# Antibody mutations at the surface of a DUF1801 protein

The surface covered by the antibody combines a stretch of β-sheet, two loop tryptophans, a strongly acidic loop and part of a helix. It belongs to a DUF1801 domain-containing protein from an Actinomycetes bacterium, possibly shown here as a single domain.

Target sequence: MDDYLAKVDPAGASTVRAMFATITEAHPELRPVIAWNQPMLRREDDYVFGVSVQTRHILLAPWGGRALEAATPLLDGYKVNIKTVQVPLDWDVDRSILLAMVENRLAELDEDVA

Starting antibody Fv: VH: EVQLVQSGAEVKKPGASVKVSCKASGYTYTDDIDYWVRQAPGQGLEWIGEIQTVFGGSNFNEKFKSRATLTVDTSTSTAYLELSSLRSEDTAVYYCARGPGLEYWGQGTLVTVSS VL: DIQMTQSPSSLSASVGDRVTITCKASQNIERLVAWFQQKPGKAPKGLIRSASRLLSGVPSRFSGSGSGTDFTLTISSLQPEDFATYYCQQRYDTPITFGQGTKVEIK

The two are predicted to dock like this:
Amino acid sequence: MDDYLAKVDPAGASTVRAMFATITEAHPELRPVIAWNQPMLRREDDYVFGVSVQTRHILLAPWGGRALEAATPLLDGYKVNIKTVQVPLDWDVDRSILLAMVENRLAELDEDVA
Amino acid sequence: EVQLVQSGAEVKKPGASVKVSCKASGYTYTDDIDYWVRQAPGQGLEWIGEIQTVFGGSNFNEKFKSRATLTVDTSTSTAYLELSSLRSEDTAVYYCARGPGLEYWGQGTLVTVSS
Amino acid sequence: DIQMTQSPSSLSASVGDRVTITCKASQNIERLVAWFQQKPGKAPKGLIRSASRLLSGVPSRFSGSGSGTDFTLTISSLQPEDFATYYCQQRYDTPITFGQGTKVEIK
């Protein structure tokens, strides 16, 4: 984690730390890891949420089939891609957006999805 | 209903390559990772590697890393394993799998490597 | 690499018997164990993940327990359709590794 964040824009690094702190305060079972060279939150062996710090923005990447769609009512004004949402490097962390994504994925993992 | 359908059996000579396909249908995004596992005749299960499509990237069992390539064609929902420089010990059934806890498995593809 | 060692390698039991299969990890893997059933000529089928979490559609006679290094799969009342080979798997660290399998034969 620290090695990754040392290589990115300092505002982006601060924002990633704040996002992960916000999520792990609500869901302390989630563990920060680096996987596929990106910051991730994992519950046991399942990936829940990840980020990618780009030159001028951060990509939010909820894992699973439905978490991005579940957050859609909160995403007016954001650039939304197929699997990611773009936020500013100095994003004022929106707890509601993060928890909508994370909690939907956790619920998906708790379902026996066919 | 989720189904993983793999390509048919292959017979190869040592030194050749094989490319196994795995087409997913009925899948609702429960996991973004395609897993590959093989089983030699009469033997146990061996993890080859995995690929994810959120940011891209693959992890490999070091045993296969120099010879294996994993790709995904998202337009056809098809994952591919390519294994090069085949040897007789690569004779096995090759499986793809998906889902949390590897819930969904393909039917397997027998690859036979013989002179 | 994390080794997973299963015991026994094979067993024979009667319908209705309680069957216990064990799996030992070479290091602490918390609860990050899954169990699979494989019938001859078929792909593996997931039974349990996270040591004790039963997957959807799996009969309740299957259960799992353990943490750290010692894990157990239990079949409380063996049925004729439970004839298979069973594998444990760790997902704690790469490479992902499986136990060598336990063949269950029904008398």
């Amino acid at each position: 984690m620290d090695d990754y964040l040392a290589k990115v824009d300092p505002a982006g690094a601060s924002t990633v730390r704040a996002m992960f702190a916000t999520i792990t305060e609500a869901h302390p079972e989630l563990r920060p890891v680096i996987a596929w060279n990106q910051p991730m939150l994992r519950r046991e062996d399942d990936y829940v949420f990840g980020v990618s710090v780009q030159t001028r923005h951060i990509l939010l990447a909820p894992w699973g089939g439905r978490a991005l769609e579940a957050a859609t009512p909160l995403l007016d004004g954001y650039k939304v891609n197929i699997k990611t949402v773009q936020v500013p490097l100095d994003w004022d962390v929106d707890r509601s957006i993060l928890l909508a994504m994370v909690e939907n994925r956790l619920a998906e993992l708790d379902e026996d999805v066919a | 209903e989720v189904q993983l359908v793999q390509s048919g059996a292959e017979v190869k000579k040592p030194g050749a390559s094989v490319k196994v396909s795995c087409k997913a249908s009925g899948y609702t995004y429960t996991d973004d990772i395609d897993y590959w596992v093989r089983q030699a005749p009469g033997q146990g299960l061996e993890w080859i590697g995995e690929i994810q499509t959120v940011f891209g990237g693959s992890n490999f069992n070091e045993k296969f890393k120099s010879r294996a390539t994993l790709t995904v064609d998202t337009s056809t929902s098809t994952a591919y394993l390519e294994l090069s420089s085949l040897r007789s010990e690569d004779t096995a059934v090759y499986y793809c799998a998906r889902g949390p806890g590897l819930e969904y498995w393909g039917q397997g593809t027998l690859v036979t490597v013989s002179s | 690499d994390i080794q997973m060692t299963q015991s026994p390698s094979s067993l024979s039991a009667s319908v209705g018997d309680r069957v216990t299969i064990t799996c030992k990890a070479s290091q602490n893997i918390e609860r990050l164990v899954a169990w699979f059933q494989q019938k001859p000529g078929k792909a593996p089928k997931g039974l349990i993940r996270s040591a004790s979490r039963l997957l959807s559609g799996v009969p309740s006679r299957f259960s799992g327990s353990g943490s750290g290094t010692d894990f157990t799969l239990t079949i409380s009342s063996l049925q004729p359709e439970d004839f298979a080979t069973y594998y444990c798997q760790q997902r704690y660290d790469t490479p992902i590794t499986f136990g060598q399998g336990t063949k269950v034969e029904i008398k």

All structures and binding outcomes below are computed predictions, with no affinity measurements behind them. Numbering is sequential along each chain rather than by an antibody convention. Each mutant is built from the running best and compared with it.

## 1. Heavy-chain Asp31→Ile

Asp31, in CDR-H1, only grazes target Trp63 and Arg105. With isoleucine, computed binding goes down, and the starting design stays. The new side chain packs against target Ala61 and Trp63, so added hydrophobic contact does not guarantee a gain. These contacts leave the decline unexplained.

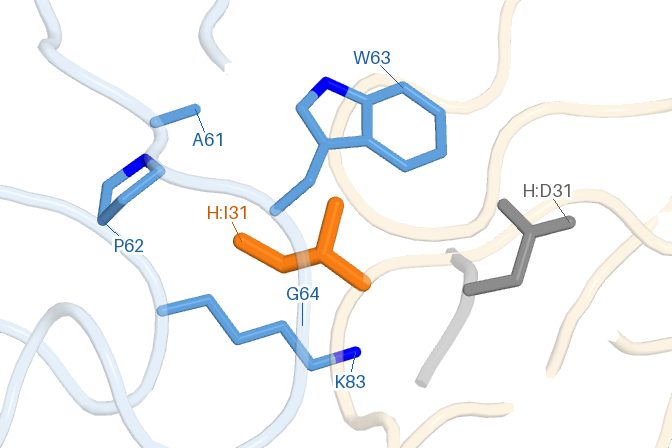
Heavy-chain Asp31→Ile near target Ala61, Trp63 and Lys83, with the old side chain overlaid in gray, the new one in orange and the target in blue. The close-ups each come from a single predicted structure, whose polar contacts are dashed; only those that persist from model to model count as bonds in the text.

## 2. Heavy-chain Thr30→Val / light-chain Arg53→Pro

Thr30 makes a backbone hydrogen bond with target Arg105, while Arg53, in CDR-L2, lies near the like charge of target Arg43. The pair is predicted to be tolerated but brings no gain and is not kept. Val30 preserves the bond, which needs no side-chain hydroxyl, and Pro53 has no steady target contact.

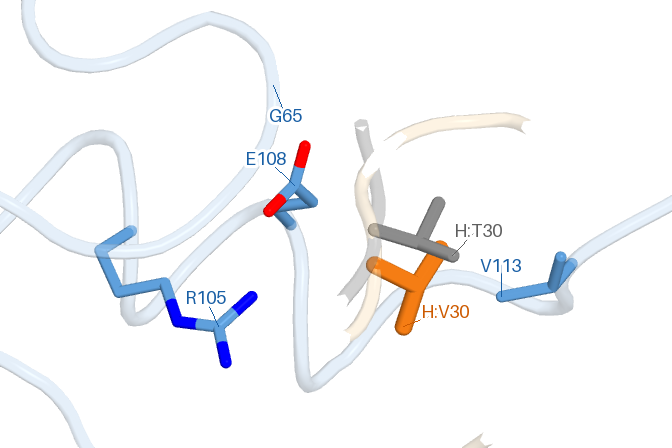
Heavy-chain Thr30→Val beside target Arg105 and Glu108.

## 3. Heavy-chain Asn59→Ile / light-chain Ser50→Arg

Asn59 rests against target Trp36, and Ser50 hydrogen-bonds to target Glu44. This mutant is predicted to bind more weakly and is dropped. Ile59 still touches Trp36, while Arg50 forms salt bridges with target Glu44, Asp45 and Asp46 but approaches the positive Arg43. Elsewhere, light-chain Glu30 loses its salt bridge to target Arg31, and heavy-chain Val54 leaves target Trp63. Those losses may outweigh the new charge pairs.

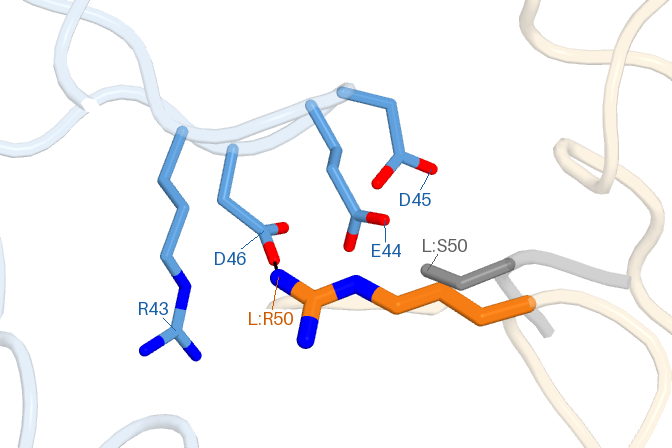
Light-chain Ser50→Arg with target Arg43, Glu44, Asp45 and Asp46.

## 4. Heavy-chain Asp31→Leu / Gly56→Phe

Asp31 lies at the fringe of target Trp63 and Arg105, and Gly56, in CDR-H2, has no steady contact. Computed binding is essentially unchanged, so neither mutation is retained. Both larger side chains fail to engage the target consistently, which probably explains why their hydrophobic surface adds nothing.

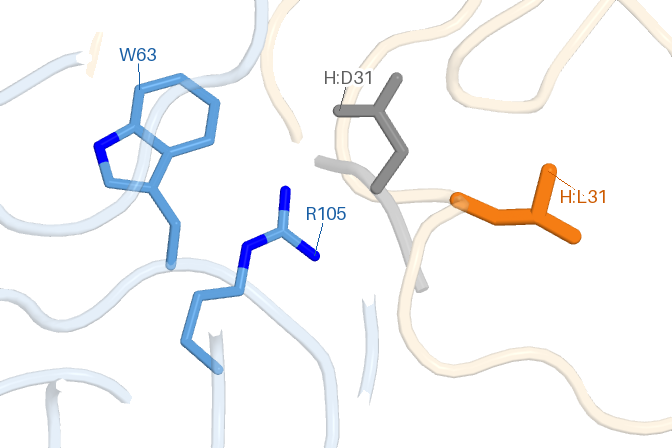
Heavy-chain Asp31→Leu near target Trp63 and Arg105.

## 5. Heavy-chain Tyr104→Phe / light-chain Arg49→Ile

Tyr104, in CDR-H3, makes no lasting target contact. Framework residue Arg49 forms a salt bridge with target Asp46, close to target Arg43. By the model, the mutant is less likely to bind, and it is set aside. Phe104 remains out of contact, and Ile49 merely brushes target Asp45. The missing salt bridge is the likelier cause, although the two mutations are not separated.

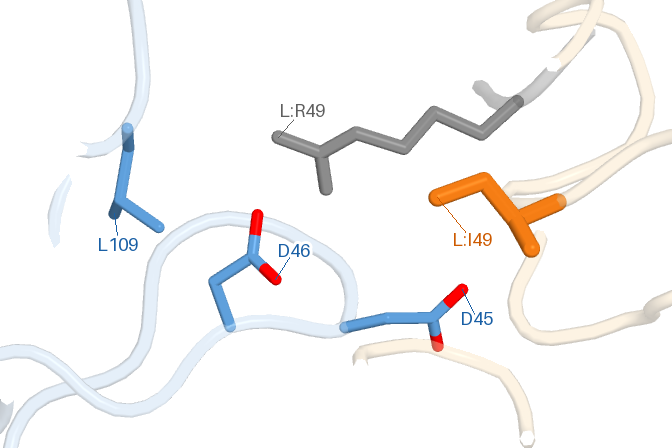
Light-chain Arg49→Ile with target Asp45, Asp46 and Leu109.

## 6. Heavy-chain Val54→Asp / Tyr104→His

Val54, in CDR-H2, packs against target Trp63, whereas Tyr104 stands clear of the target. The combination is predicted to be severely damaging and is discarded. Asp54 contacts target Lys83 instead of the tryptophan, and His104 finds no partner. The light chain also rearranges its contacts, with Arg91 losing target Asp45. A carboxylate is probably a poor substitute for a nonpolar group beside an aromatic ring, though an indirect effect of His104 remains possible.

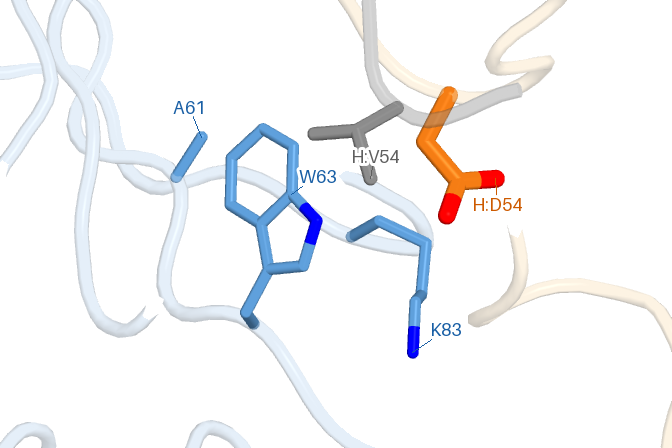
Heavy-chain Val54→Asp among target Ala61, Trp63 and Lys83.

## 7. Heavy-chain Tyr29→Phe / light-chain Leu54→Asp

Tyr29 lightly touches target Gly65, and Leu54 has no stable contact. Predicted binding holds level, and the running best is unchanged. Phe29 only skims target Gly64, Gly65 and Glu108, while Asp54 stays off the interface, so there seems little to gain or lose.

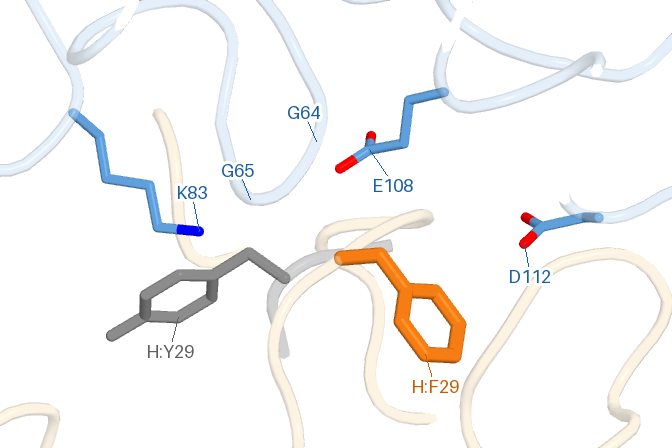
Heavy-chain Tyr29→Phe near target Gly64, Gly65 and Glu108.

## 8. Heavy-chain Asp32→Ser / light-chain Tyr92→Arg

Asp32 packs on target Trp63, hydrogen-bonds to the backbone of target Gly64 and forms a salt bridge with target Lys83. Tyr92, in CDR-L3, just reaches target Arg42. The mutations are predicted to be tolerated, without benefit, and are left behind. Neither new residue holds a target contact, though heavy-chain Phe55 picks up target Thr84. Asp32 may contribute less than its contacts suggest, perhaps because exposed polar groups interact nearly as well with water.

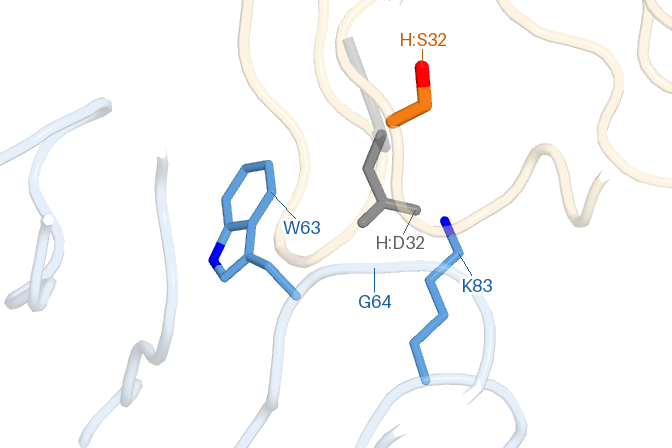
Heavy-chain Asp32→Ser with target Trp63, Gly64 and Lys83.

## 9. Light-chain Arg91→Asn

Arg91, in CDR-L3, lies against target Asp45 and forms a salt bridge with it. With asparagine, computed binding goes up, and this mutant becomes the running best. Asn91 makes a backbone hydrogen bond with target Arg42, and light-chain Ser50 gains a hydrogen bond to Asp45. A compact, neutral, polar residue may suit a site bordered by both charges better than a long positive one.

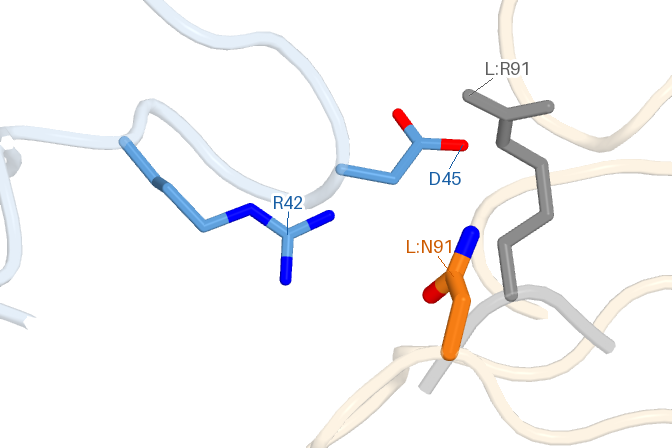
Light-chain Arg91→Asn beside target Arg42 and Asp45.

## 10. Light-chain Asn91→Phe

Asn91 holds the backbone hydrogen bond with target Arg42. Phenylalanine here is predicted to bind far more weakly, so asparagine stays. The bond disappears, and the ring makes only glancing contact with target Arg42 and Asp45. Removing the positive charge is evidently not enough: the site seems to prefer a small polar side chain to a bulky nonpolar one.

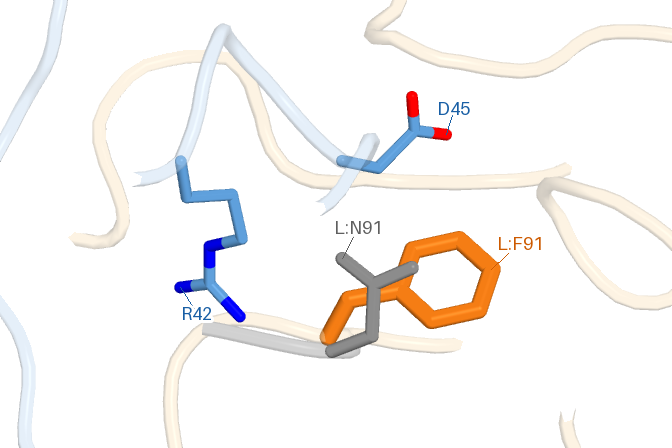
Light-chain Asn91→Phe beside target Arg42 and Asp45.

## 11. Heavy-chain Glu50→Met / light-chain Arg49→Tyr

Glu50 packs against target Trp36, and in the running best Arg49 forms salt bridges with both target Asp45 and Asp46. The model finds this mutant much less likely to bind, and it is rejected. The complex cannot be placed reliably, so its contacts are unknown. Losing Arg49 would fit the decline in mutant 5, but Met50 could also be responsible.

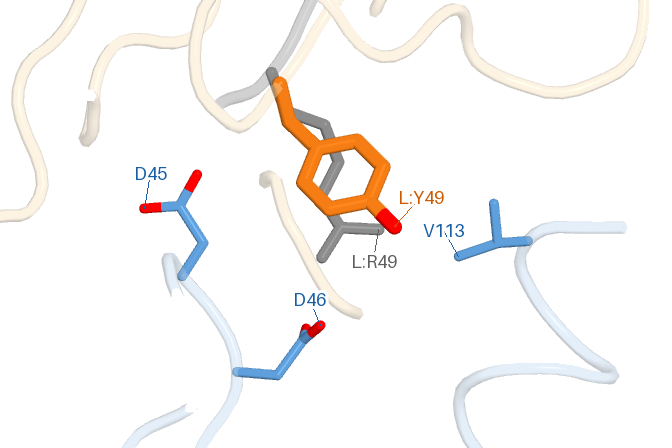
Light-chain Arg49→Tyr with target Asp45, Asp46 and Val113.

## 12. Heavy-chain Thr30→Asn / Gly57→Leu

Thr30 has its backbone hydrogen bond with target Arg105 and now also packs on target Glu108. Gly57, in CDR-H2, scarcely reaches target Trp36. The pair is predicted to be advantageous, and both mutations enter the running best. Asn30 keeps threonine's contacts and adds a hydrogen bond to target Asp112. Leu57 packs against target Trp36 and Gln38, plausibly filling space that glycine leaves empty. Either could account for the gain, which comes despite a lost salt bridge between light-chain Arg31 and target Glu44.

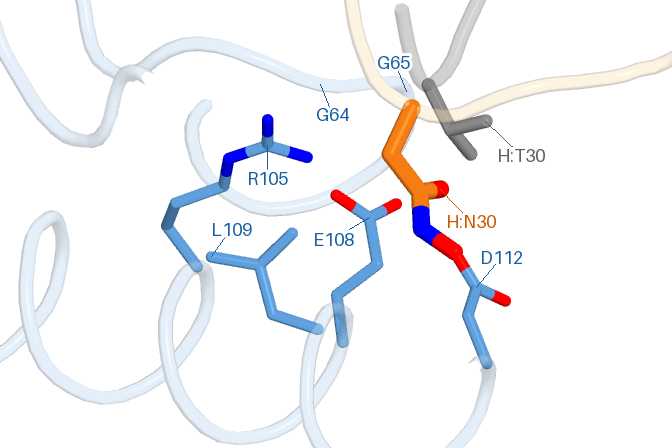
Heavy-chain Thr30→Asn near target Arg105, Glu108 and Asp112.

## 13. Heavy-chain Gln52→Val

Gln52, in CDR-H2, touches both target tryptophans, Trp36 and Trp63. Computed binding drops sharply with valine, and glutamine is retained. Val52 still contacts both rings, but heavy-chain Val54 moves from Trp63 to target Lys83, and heavy-chain Asp32 loses its salt bridge to that lysine. The short, branched side chain may disturb how the neighboring residues sit, although the contacts do not fully explain so large a loss.

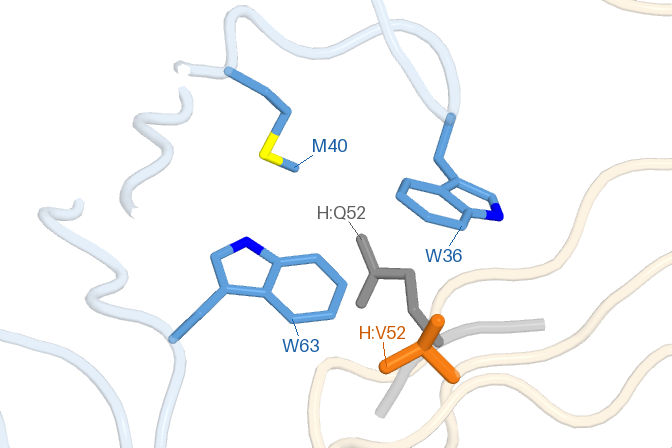
Heavy-chain Gln52→Val with target Trp36, Met40 and Trp63.

## 14. Heavy-chain Thr53→Gln / light-chain Ser50→Lys

Thr53 has slight contact with target Lys83, and Ser50 hydrogen-bonds to target Glu44 and Asp45. The mutant is predicted to bind much more weakly and is not carried forward. Gln53 remains marginal, while Lys50 forms salt bridges with all three acidic loop residues. As in mutant 3, light-chain Glu30 loses target Arg31. A long positive side chain at light-chain position 50 may displace the surrounding contacts, though both examples include a second mutation.

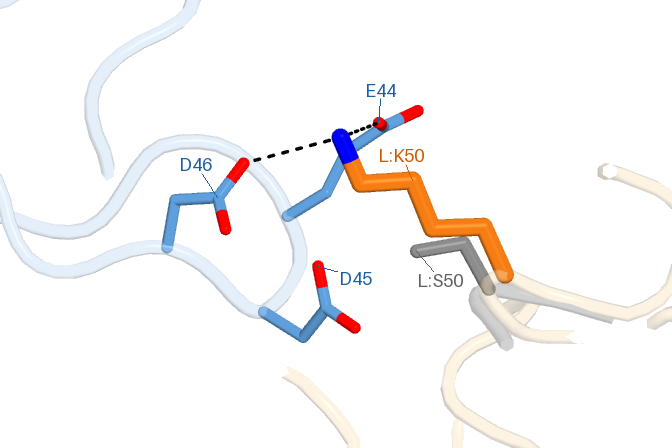
Light-chain Ser50→Lys with target Glu44, Asp45 and Asp46.

## 15. Heavy-chain Asn30→Tyr

Asn30 makes hydrogen bonds with target Arg105 and Asp112 and packs on Glu108. Computed binding stays about the same, so Asn30 remains. Tyrosine gives up both bonds and lies against target Gly65 and Glu108. Packing may compensate for them, or the bonds may be worth little at this site.

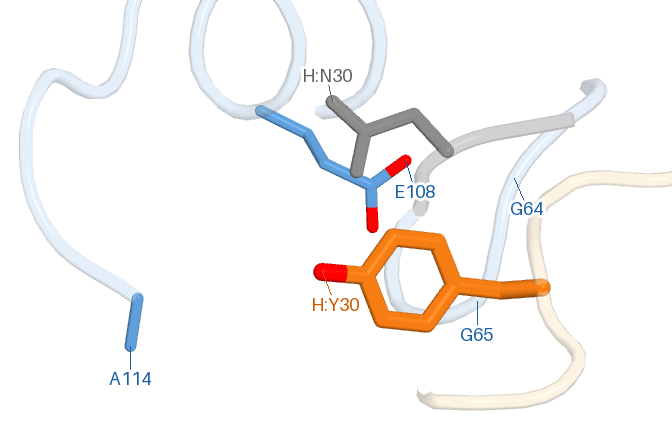
Heavy-chain Asn30→Tyr, overlaid near target Gly65 and Glu108.

## 16. Heavy-chain Tyr29→Pro / Ile33→Leu

Tyr29 has no steady contact in the running best, while Ile33 packs against target Trp36, Tyr47 and Trp63. This mutant is predicted to bind more tightly and becomes the running best. Pro29 packs on target Glu108, Leu33 keeps all three aromatic partners, and heavy-chain Asn30 gains a hydrogen bond to target Arg105. Proline may stiffen CDR-H1, or leucine may fit the rings better; their contributions cannot be separated.

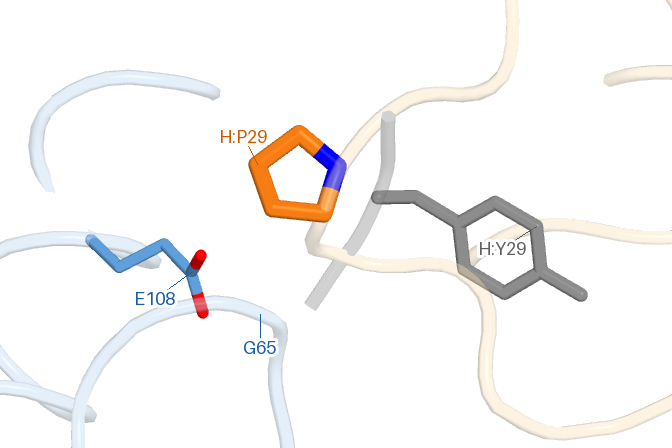
Heavy-chain Tyr29→Pro, overlaid beside target Gly65 and Glu108.

## 17. Heavy-chain Pro29→Leu / Phe55→Ala

Pro29 rests on target Glu108. Phe55, in CDR-H2, covers target Met40, Gly50, Val51, Ser52, Ala61 and Thr84. The mutations are predicted to be highly damaging and are discarded. Neither replacement keeps a steady contact, the antibody shifts, and heavy-chain Asp32 loses target Trp63 and Gly64. Stripping the aromatic ring from the sheet is the probable main cause, though losing proline may contribute.

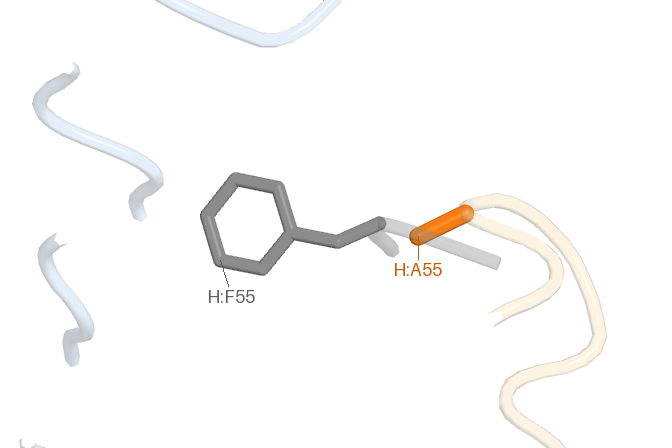
Heavy-chain Phe55→Ala, overlaid, with no target residue close enough to be drawn.

## What the target asks of a binder

The best design overall is mutant 16, carrying heavy-chain Tyr29→Pro / Thr30→Asn / Ile33→Leu / Gly57→Leu and light-chain Arg91→Asn. Its interface is modelled with confidence, and it is predicted to bind much more tightly than the starting antibody.

Final sequence: VH: EVQLVQSGAEVKKPGASVKVSCKASGYTPNDDLDYWVRQAPGQGLEWIGEIQTVFGLSNFNEKFKSRATLTVDTSTSTAYLELSSLRSEDTAVYYCARGPGLEYWGQGTLVTVSS VL: DIQMTQSPSSLSASVGDRVTITCKASQNIERLVAWFQQKPGKAPKGLIRSASRLLSGVPSRFSGSGSGTDFTLTISSLQPEDFATYYCQQNYDTPITFGQGTKVEIK

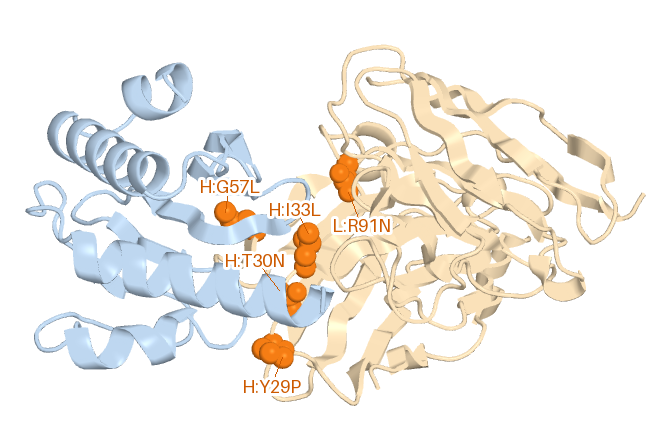
The final complex, with the target in pale blue, the antibody in pale orange and side chains that differ from the start as orange spheres.

Over the target's sheet and tryptophans, the predictions favor close packing by the heavy chain: an aromatic ring at 55, aliphatic side chains at 33, 54 and 57, and glutamine at 52 against Trp36 and Trp63. Beside the target helix, heavy-chain Pro29 and Asn30 belong to the favored combination, although position 30 accepts varied side chains.

Around the target's acidic loop, the predictions favor arginine at light-chain position 49 and small, neutral hydrogen-bonding residues at 50 and 91. Only the preferences at heavy-chain 52 and light-chain 91 rest on single mutations that change the predicted outcome; the others are inferred from pairs.

The changes to avoid, by these predictions, are shrinking heavy-chain Phe55, putting valine at heavy-chain 52 or an acid at 54, removing light-chain Arg49, and placing a long positive side chain at light-chain 50 or a bulky nonpolar one at 91. Extra salt bridges or hydrophobic contacts are no assurance of a predicted gain, particularly when they unsettle the contacts around them.